# Side-chain swaps in a minibinder against a Nudix hydrolase domain

How can a small helical protein cover a site where greasy patches, proline-rich loops and charged side chains lie side by side? Burying the nonpolar surface is favorable, but any polar group stripped of water along the way needs a new partner. That was the problem posed by the Nudix hydrolase domain-containing protein of Arhodomonas aquaeolei. All structures and binding outcomes here came from computer prediction, and none was measured.

Target sequence: MSTPGRFLGGVAALIENDAGHVLLMRRAAGRDYAPGVWECVTGRLQQGEGFETALHREVHEETGLTVTATALIGTSHFHRGPPSVHTELIGVIYRCRAADPDALRLSAEHDTARWTGTEAGLALAAGSHPAEVWLRRLLLRHRHGPDGTGFELG

Starting binder: HELTRKELTDVLHRETLENTYKQYGPDMTKEQFEKYAKDNYKFMERFLEKNGKDSEALHDSMPW

The two are predicted to dock like this:
Amino acid sequence: MSTPGRFLGGVAALIENDAGHVLLMRRAAGRDYAPGVWECVTGRLQQGEGFETALHREVHEETGLTVTATALIGTSHFHRGPPSVHTELIGVIYRCRAADPDALRLSAEHDTARWTGTEAGLALAAGSHPAEVWLRRLLLRHRHGPDGTGFELG
Amino acid sequence: HELTRKELTDVLHRETLENTYKQYGPDMTKEQFEKYAKDNYKFMERFLEKNGKDSEALHDSMPW
């Protein structure tokens, strides 16, 4: 029998405004990993948090927004960097609605943001980084809904 | 024996690329994967220079 695993927990939030556009943010140029790559809100659970507590905390920290979770879009399973027992993460991906989209204020982690329709979002994520591949998968799942192939996007 | 920093960089880089290819390769062109490979090697070098052999530590810049 194997020992039960230990994992980092995570959340991602695809946040909509009233027009149905989603919030994407560009990683600040000074960051070590994937500078300039577009992403949605993501973050790790702290000890003692459930997914929705972490969701609201991360969204507020990164964007200043208050959101309502409206759906689970999918899950993620990946390693944060080289594969190891300390980098393995499982997470859940929420669709959210912003209570006041105009209240957006970015943290220093991102240097710009846009509310985009799906096609414009896909164009922003058209590059070569694995995080961009993941974001394209997420945007397509958001647009088309479940397709019977499972919910784990990467 | 213990790996040099370069040997460790090469090993961790290769493992990361293999996992990336398995997970995302069907959605990447060869050119895209090759560009990512070059960028990831540079990232891994800087990371290990900064953090030594503690490759799991403190990557606050990483997604999630």

The 64-residue binder had three helices and a short tail, whose Trp64 nestled against the target's strands. Each mutant was built from, and compared with, the best design so far, called the incumbent. Below, swapped residues belong to the binder and the partners they touch belong to the target.

## Y36Q and K50R

In the second helix, Tyr36 lay against the target's His129 and Pro130, while Lys50 formed a salt bridge with Asp32. Computed binding went down sharply, and no reliable pose emerged. Glutamine offers proline no flat ring to rest on, a possible cost that could not be separated from the arginine swap.

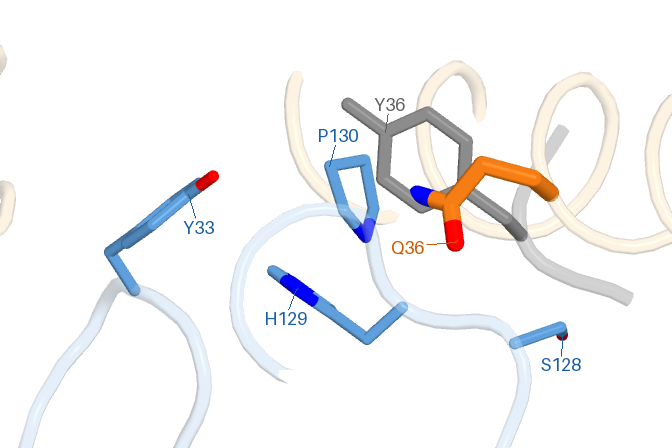
Y36Q near the target's Ser128, His129 and Pro130, with the old side chain gray, the new one orange and target residues blue. Only one of the repeated predictions is pictured each time, with dashes for its possible hydrogen bonds; only those that persist from model to model count as bonds in the text.

## Q32M, K35Y and K50R

Gln32 hydrogen-bonded to the backbone of the target's Gly127 and leaned on Ser128, Lys35 grazed Ser128, and Lys50 paired with Asp32. The trio was predicted to weaken binding greatly, leaving the binder's placement uncertain. Methionine cannot reproduce glutamine's hydrogen bond, which may have contributed.

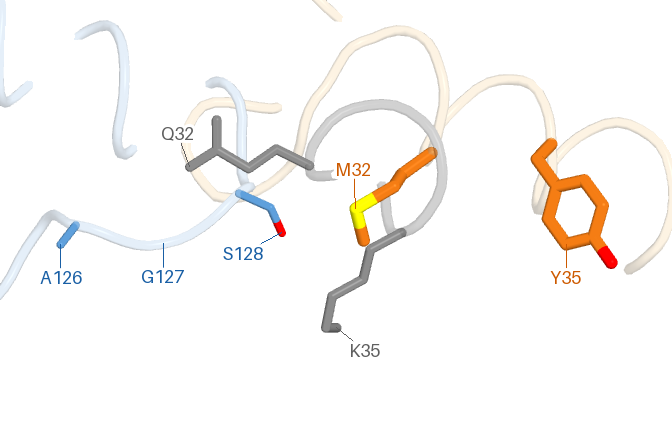
Q32M and K35Y, overlaid on the earlier pose, beside the target's Ala126, Gly127 and Ser128.

## Y24I, D27E and F43D

Tyr24, in the first helix, spanned the target's Pro130, Val133, Trp134, Arg137 and Gly154. The loop residue Asp27 met Val133 and paired with Arg137, and Phe43, in the second helix, covered Asp32 and Tyr33. Expected affinity fell steeply, with no dependable complex. Losing both rings and placing a carboxylate near the target's Asp32 were plausible liabilities.

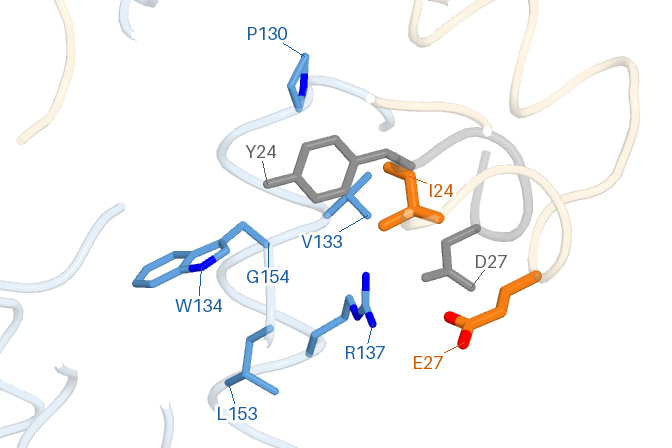
Y24I and D27E by the target's Pro130, Val133, Trp134 and Arg137.

## K53L and P63R

Lys53, in a loop, had no lasting partner. Pro63, in the tail, rested on the target's Tyr33 and made a backbone hydrogen bond to Arg80. Computed binding was essentially unchanged, so the incumbent stayed. Leu53 found no partner either. Arg63 kept proline's contacts and reached Phe78, but the binder's Ser61 and Trp64 each lost a backbone hydrogen bond, perhaps cancelling any gain.

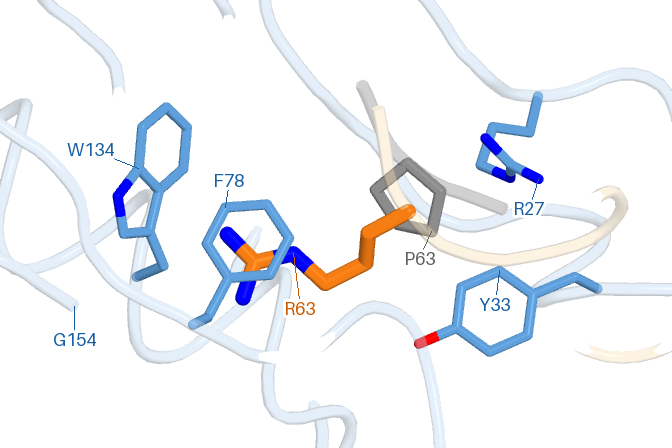
P63R among the target's Arg27, Tyr33 and Phe78.

## E15H and M44F

Glu15, in the first helix, touched the target's Pro83, and Met44, in the second, touched Pro82. These swaps were expected to reduce affinity. His15 only brushed Pro83, while Phe44 stayed on Pro82, suggesting that the new rings fitted this loop less well than the flexible chains had.

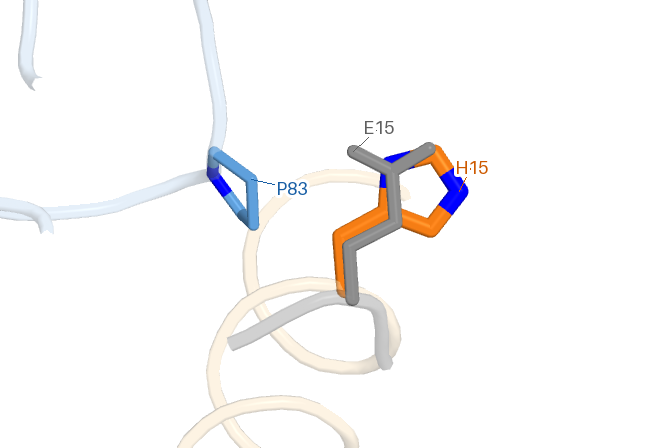
E15H next to the target's Pro83.

## L12F and D27A

Leu12, in the first helix, sat on the target's Pro82, and Asp27 engaged Val133 and Arg137. Computed binding went down. Phe12 still met Pro82, but Ala27 merely skimmed Val133 and Arg136. New contacts from the binder's Met28 and His59 apparently did not make up for the missing salt bridge.

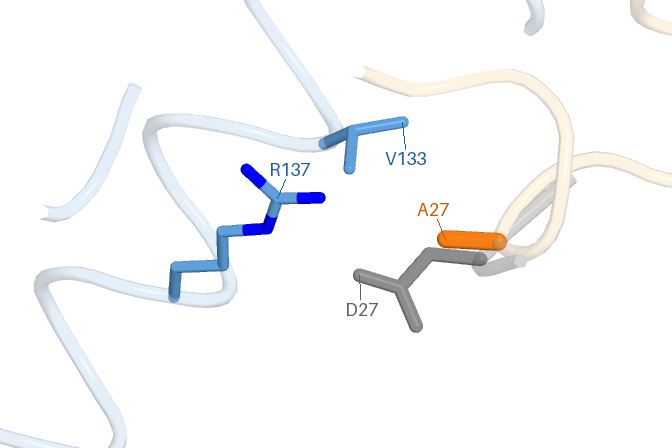
D27A facing the target's Val133 and Arg137.

## T20V and H59Y

Thr20, in the first helix, contacted the target's Pro130, and His59, in the third, bonded through its backbone to Arg80. Predicted binding held about level, and neither swap was kept. Val20 preserved the contact, as suits a residue of threonine's shape. Tyr59 kept its bond and added Pro82 and Thr87, possibly offset by backbone bonds lost at the binder's Ser61 and Trp64.

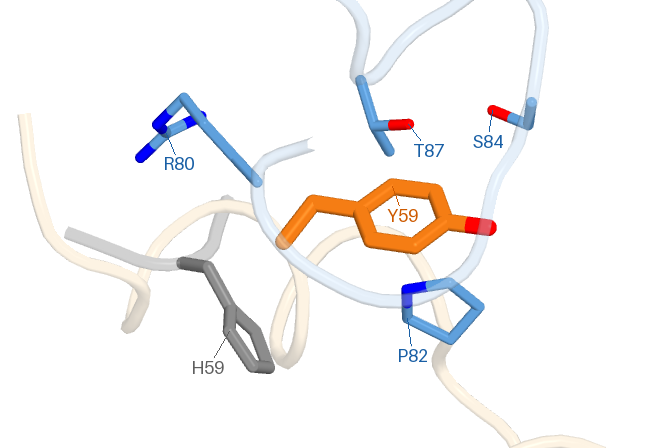
H59Y near the target's Arg80, Pro82 and Thr87.

## K35Y, F43I and E56Q

Lys35 lightly touched the target's Ser128, Phe43 covered Asp32 and Tyr33, and Glu56, in the third helix, lay against His86. A large loss of affinity was predicted, and the binder could not be placed with confidence. Branched isoleucine may have substituted poorly for a flat ring, though either accompanying swap could also have mattered.

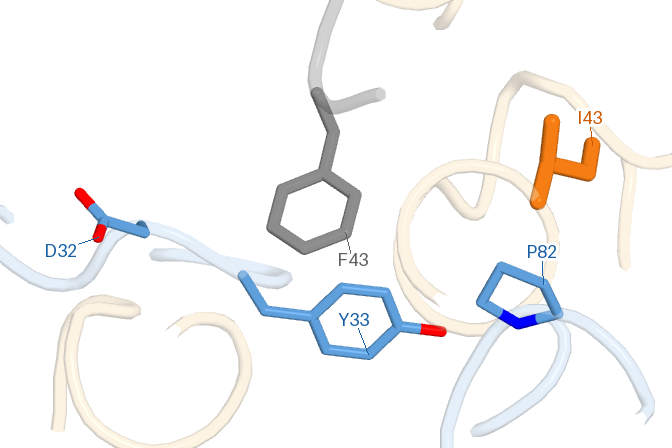
F43I, superposed on the earlier pose, with the target's Asp32, Tyr33 and Pro82.

## N19L and F43L

Asn19, in the first helix, made glancing contact with the target's His79 and Pro83, and Phe43 rested on Asp32 and Tyr33. Computed binding dropped far below the incumbent's, without a trustworthy pose. Leucine kept position 43 nonpolar, hinting that ring shape mattered there, although the loss of Asn19's amide clouded that reading.

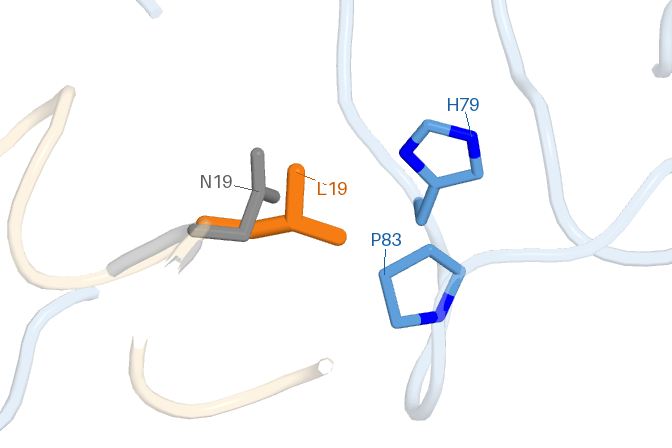
N19L, mapped onto the earlier pose, beside the target's His79 and Pro83.

## Q23V, H59Y and S61A

Gln23, in the first helix, hydrogen-bonded to the target's His77 backbone, bonded through its own backbone to Arg137 and touched Gly154. His59 bonded to Arg80, and Ser61, in the third helix, to Arg27, Arg31, Asp32 and Tyr33. The combination was predicted to strengthen binding and became the incumbent.

Val23 retained Arg137 and Gly154, Tyr59 kept Arg80 and settled against His86 and Thr87, and Ala61 only grazed Arg27 and Tyr33. The surrendered hydrogen bonds may have barely repaid the cost of shedding water. H59Y had brought no gain alongside T20V, so it could not be credited alone.

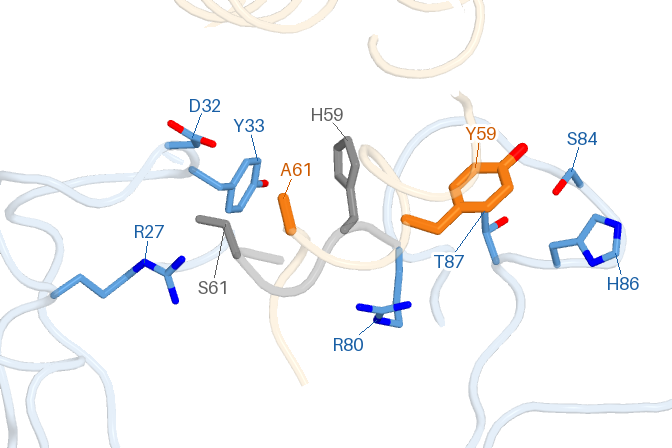
H59Y and S61A with the target's Arg27, Tyr33, Arg80, His86 and Thr87.

## T16L and Q32Y

Thr16, in the first helix, brushed the target's Gly81 and Pro82, while Gln32 bonded to Gly127 and touched Ser128. Expected affinity plunged, and the pose became unreliable. As with methionine earlier, replacing Gln32 removed an amide suited to exposed backbone, though Leu16 might also have crowded the proline loop.

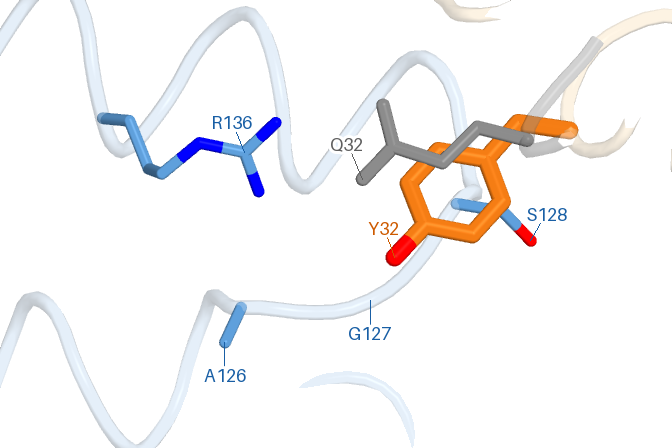
Q32Y near the target's Ala126, Gly127 and Ser128.

## N51H and P63G

Asn51, in the second helix, had no stable partner, and Pro63 met the target's Tyr33 and Arg80. Computed binding went up markedly, making this mutant the incumbent.

His51 hydrogen-bonded to Asp32, while Gly63 only skimmed Tyr33, Phe78 and Arg80. The binder's first helix also engaged more closely, with Glu15 on Pro82, Thr16 on Gly81 and Asn19 bonded to His79. Histidine may have anchored the acidic loop while glycine let the tail relax, but their shares were not separable.

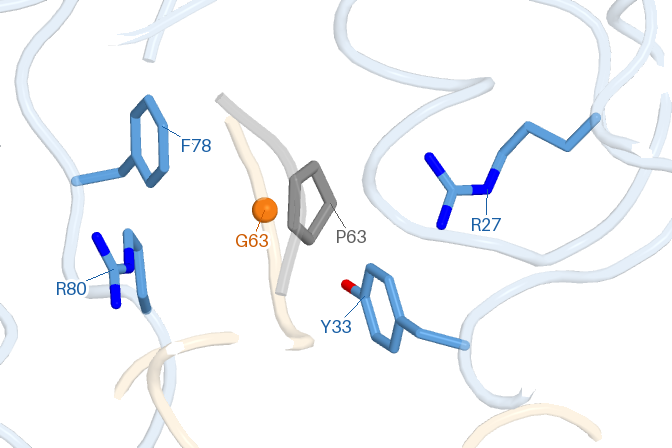
P63G among the target's Arg27, Tyr33, Phe78 and Arg80.

## D27L and K35G

Asp27 paired with the target's Arg137, and Lys35 now leaned on Ser128. The swaps were expected to reduce affinity severely. Leu27 touched Val133 and Arg137 with no charge to offer, and Gly35 lost contact. The binder's Val23 let go of Arg137 and Gly154, and Gln32 lost its bond to Gly127. Both the broken ion pair and a helix-loosening glycine were likely costs.

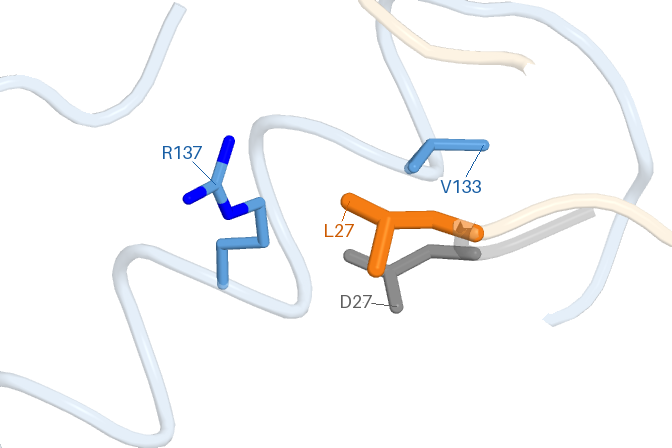
D27L against the target's Val133 and Arg137.

## L12W, E56R and D60E

Leu12 sat on the target's Pro82, Glu56 grazed His86, and Asp60, in the third helix, held Arg44 by a salt bridge and a backbone bond. Predicted binding weakened. Trp12 remained on Pro82, Arg56 made no steady contact, and Glu60 kept the salt bridge while its backbone bond moved to Arg80. Despite additions near the tail, the recent gains at the binder's Glu15, Thr16 and Asn19 vanished, perhaps displaced by the bulky indole.

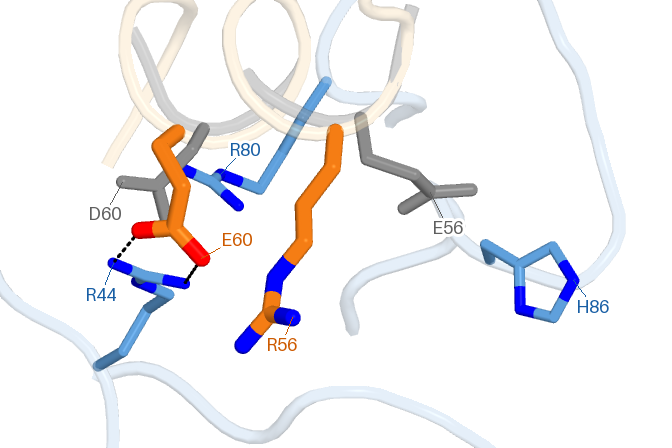
D60E and E56R near the target's Arg44, Arg80 and His86.

## V23I, F43R and K50M

Val23 contacted the target's Arg137 and Gly154, Phe43 covered Asp32 and Tyr33, and Lys50 paired with Asp32. Computed binding fell heavily, and no credible pose remained. Arginine could in principle have taken over the salt bridge, but apparently did not compensate for losing both the ring and the lysine.

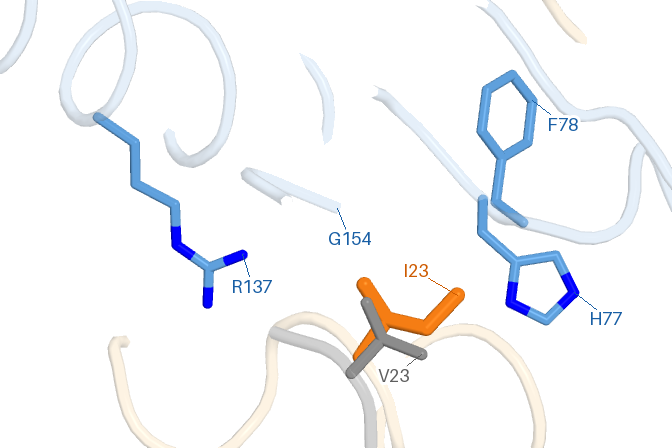
V23I by the target's His77, Arg137 and Gly154.

## F47W, K50R and M62E

In the second helix, Phe47 touched the target's Asp32 and Lys50 paired with it. Met62, in the tail, lay along Tyr33, Arg80 and Gly81. This mutant was predicted to bind far more weakly. Trp47 and Arg50 preserved their contacts, but the binder's His51 lost its bond to Asp32. Glu62 made backbone bonds to Arg31 and Arg80 yet ended up beside Glu109, where like charges probably repelled.

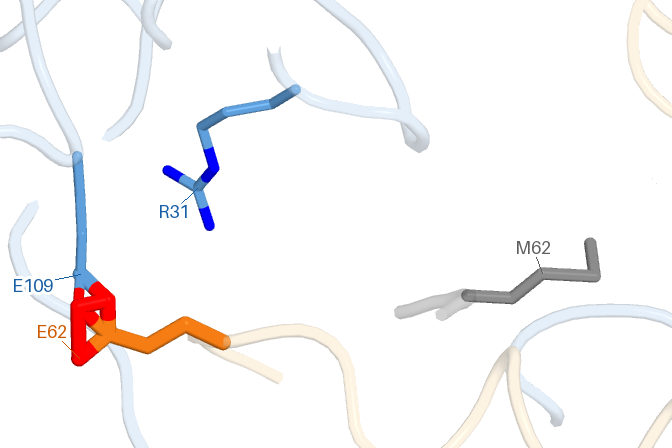
M62E with the target's Arg31 and Glu109, the old binder overlaid on the new pose.

## L12F, E15R and D27M

Leu12 and Glu15 both rested on the target's Pro82, and Asp27 paired with Arg137. Computed binding went down a long way. Phe12 stayed put, Arg15 bonded to the Pro83 backbone, and Met27 touched Val133 and Arg137. The binder's Asn19 and Val23 lost contacts. As with leucine, nonpolar contact at position 27 seemed a poor exchange for the salt bridge.

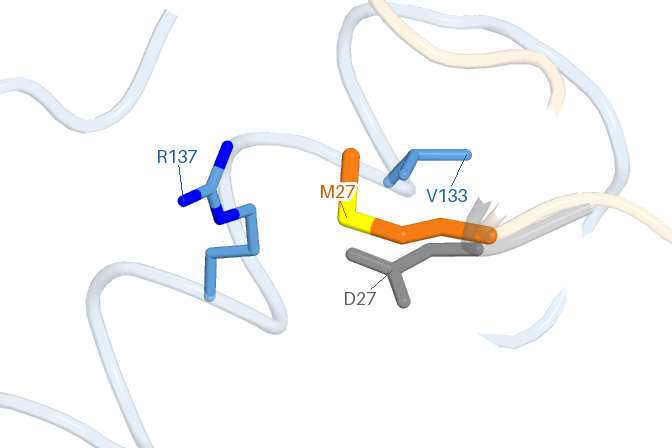
D27M beside the target's Val133 and Arg137.

## Y24I and Y59H

Tyr24 stretched across the target's Pro130, Val133, Trp134, Arg137 and Gly154, and Tyr59 met Arg80, Pro82 and Thr87. Expected affinity declined sharply. Ile24 no longer reached Gly154, His59 left Pro82, and the binder's Asn19, Lys35 and Asp60 also lost interactions. The smaller side chains probably filled both patches less completely.

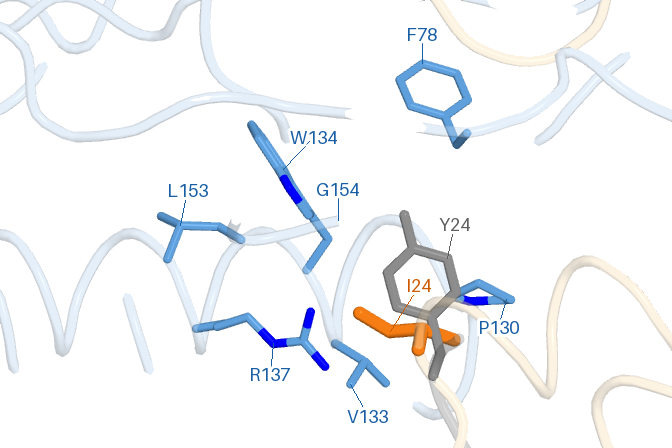
Y24I among the target's Pro130, Val133, Trp134, Arg137 and Gly154.

## What the predictions favor at this site

The best design carried Q23V, N51H, H59Y, S61A and P63G. It had a confidently modelled interface and was predicted to bind far more strongly than the start.

Final binder: HELTRKELTDVLHRETLENTYKVYGPDMTKEQFEKYAKDNYKFMERFLEKHGKDSEALYDAMGW

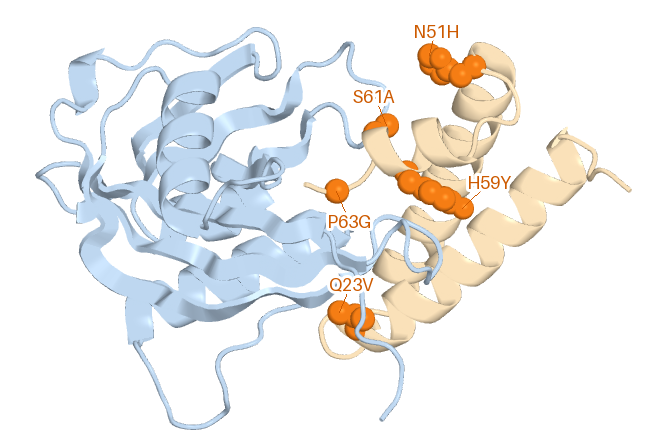
The whole final complex, with the target pale blue, the binder pale orange and side chains that differ from the start as orange spheres.

Because swaps always came in groups, these preferences are inferences. The predictions favor aromatic rings at binder positions 24 and 36, around the target's Pro130, and at 43, over Asp32 and Tyr33. Every mutant that replaced these rings fared far worse. Trp64 lay against the target's strands and Trp134, though it was never varied.

Polar groups are favored where they have a matching partner. The binder's Asp27 and Asp60 paired with the target's Arg137 and Arg44, its Lys50 and His51 with Asp32, its Gln32 with the Gly127 backbone, and its Asn19 with His79. Valine at 23, tyrosine at 59 and small residues at 61 and 63 accompanied the predicted gains.

The modelled outcomes argue against bulky rings at binder position 12, an acid at 62, and trading the aspartate at 27 or the glutamine at 32 for nonpolar surface.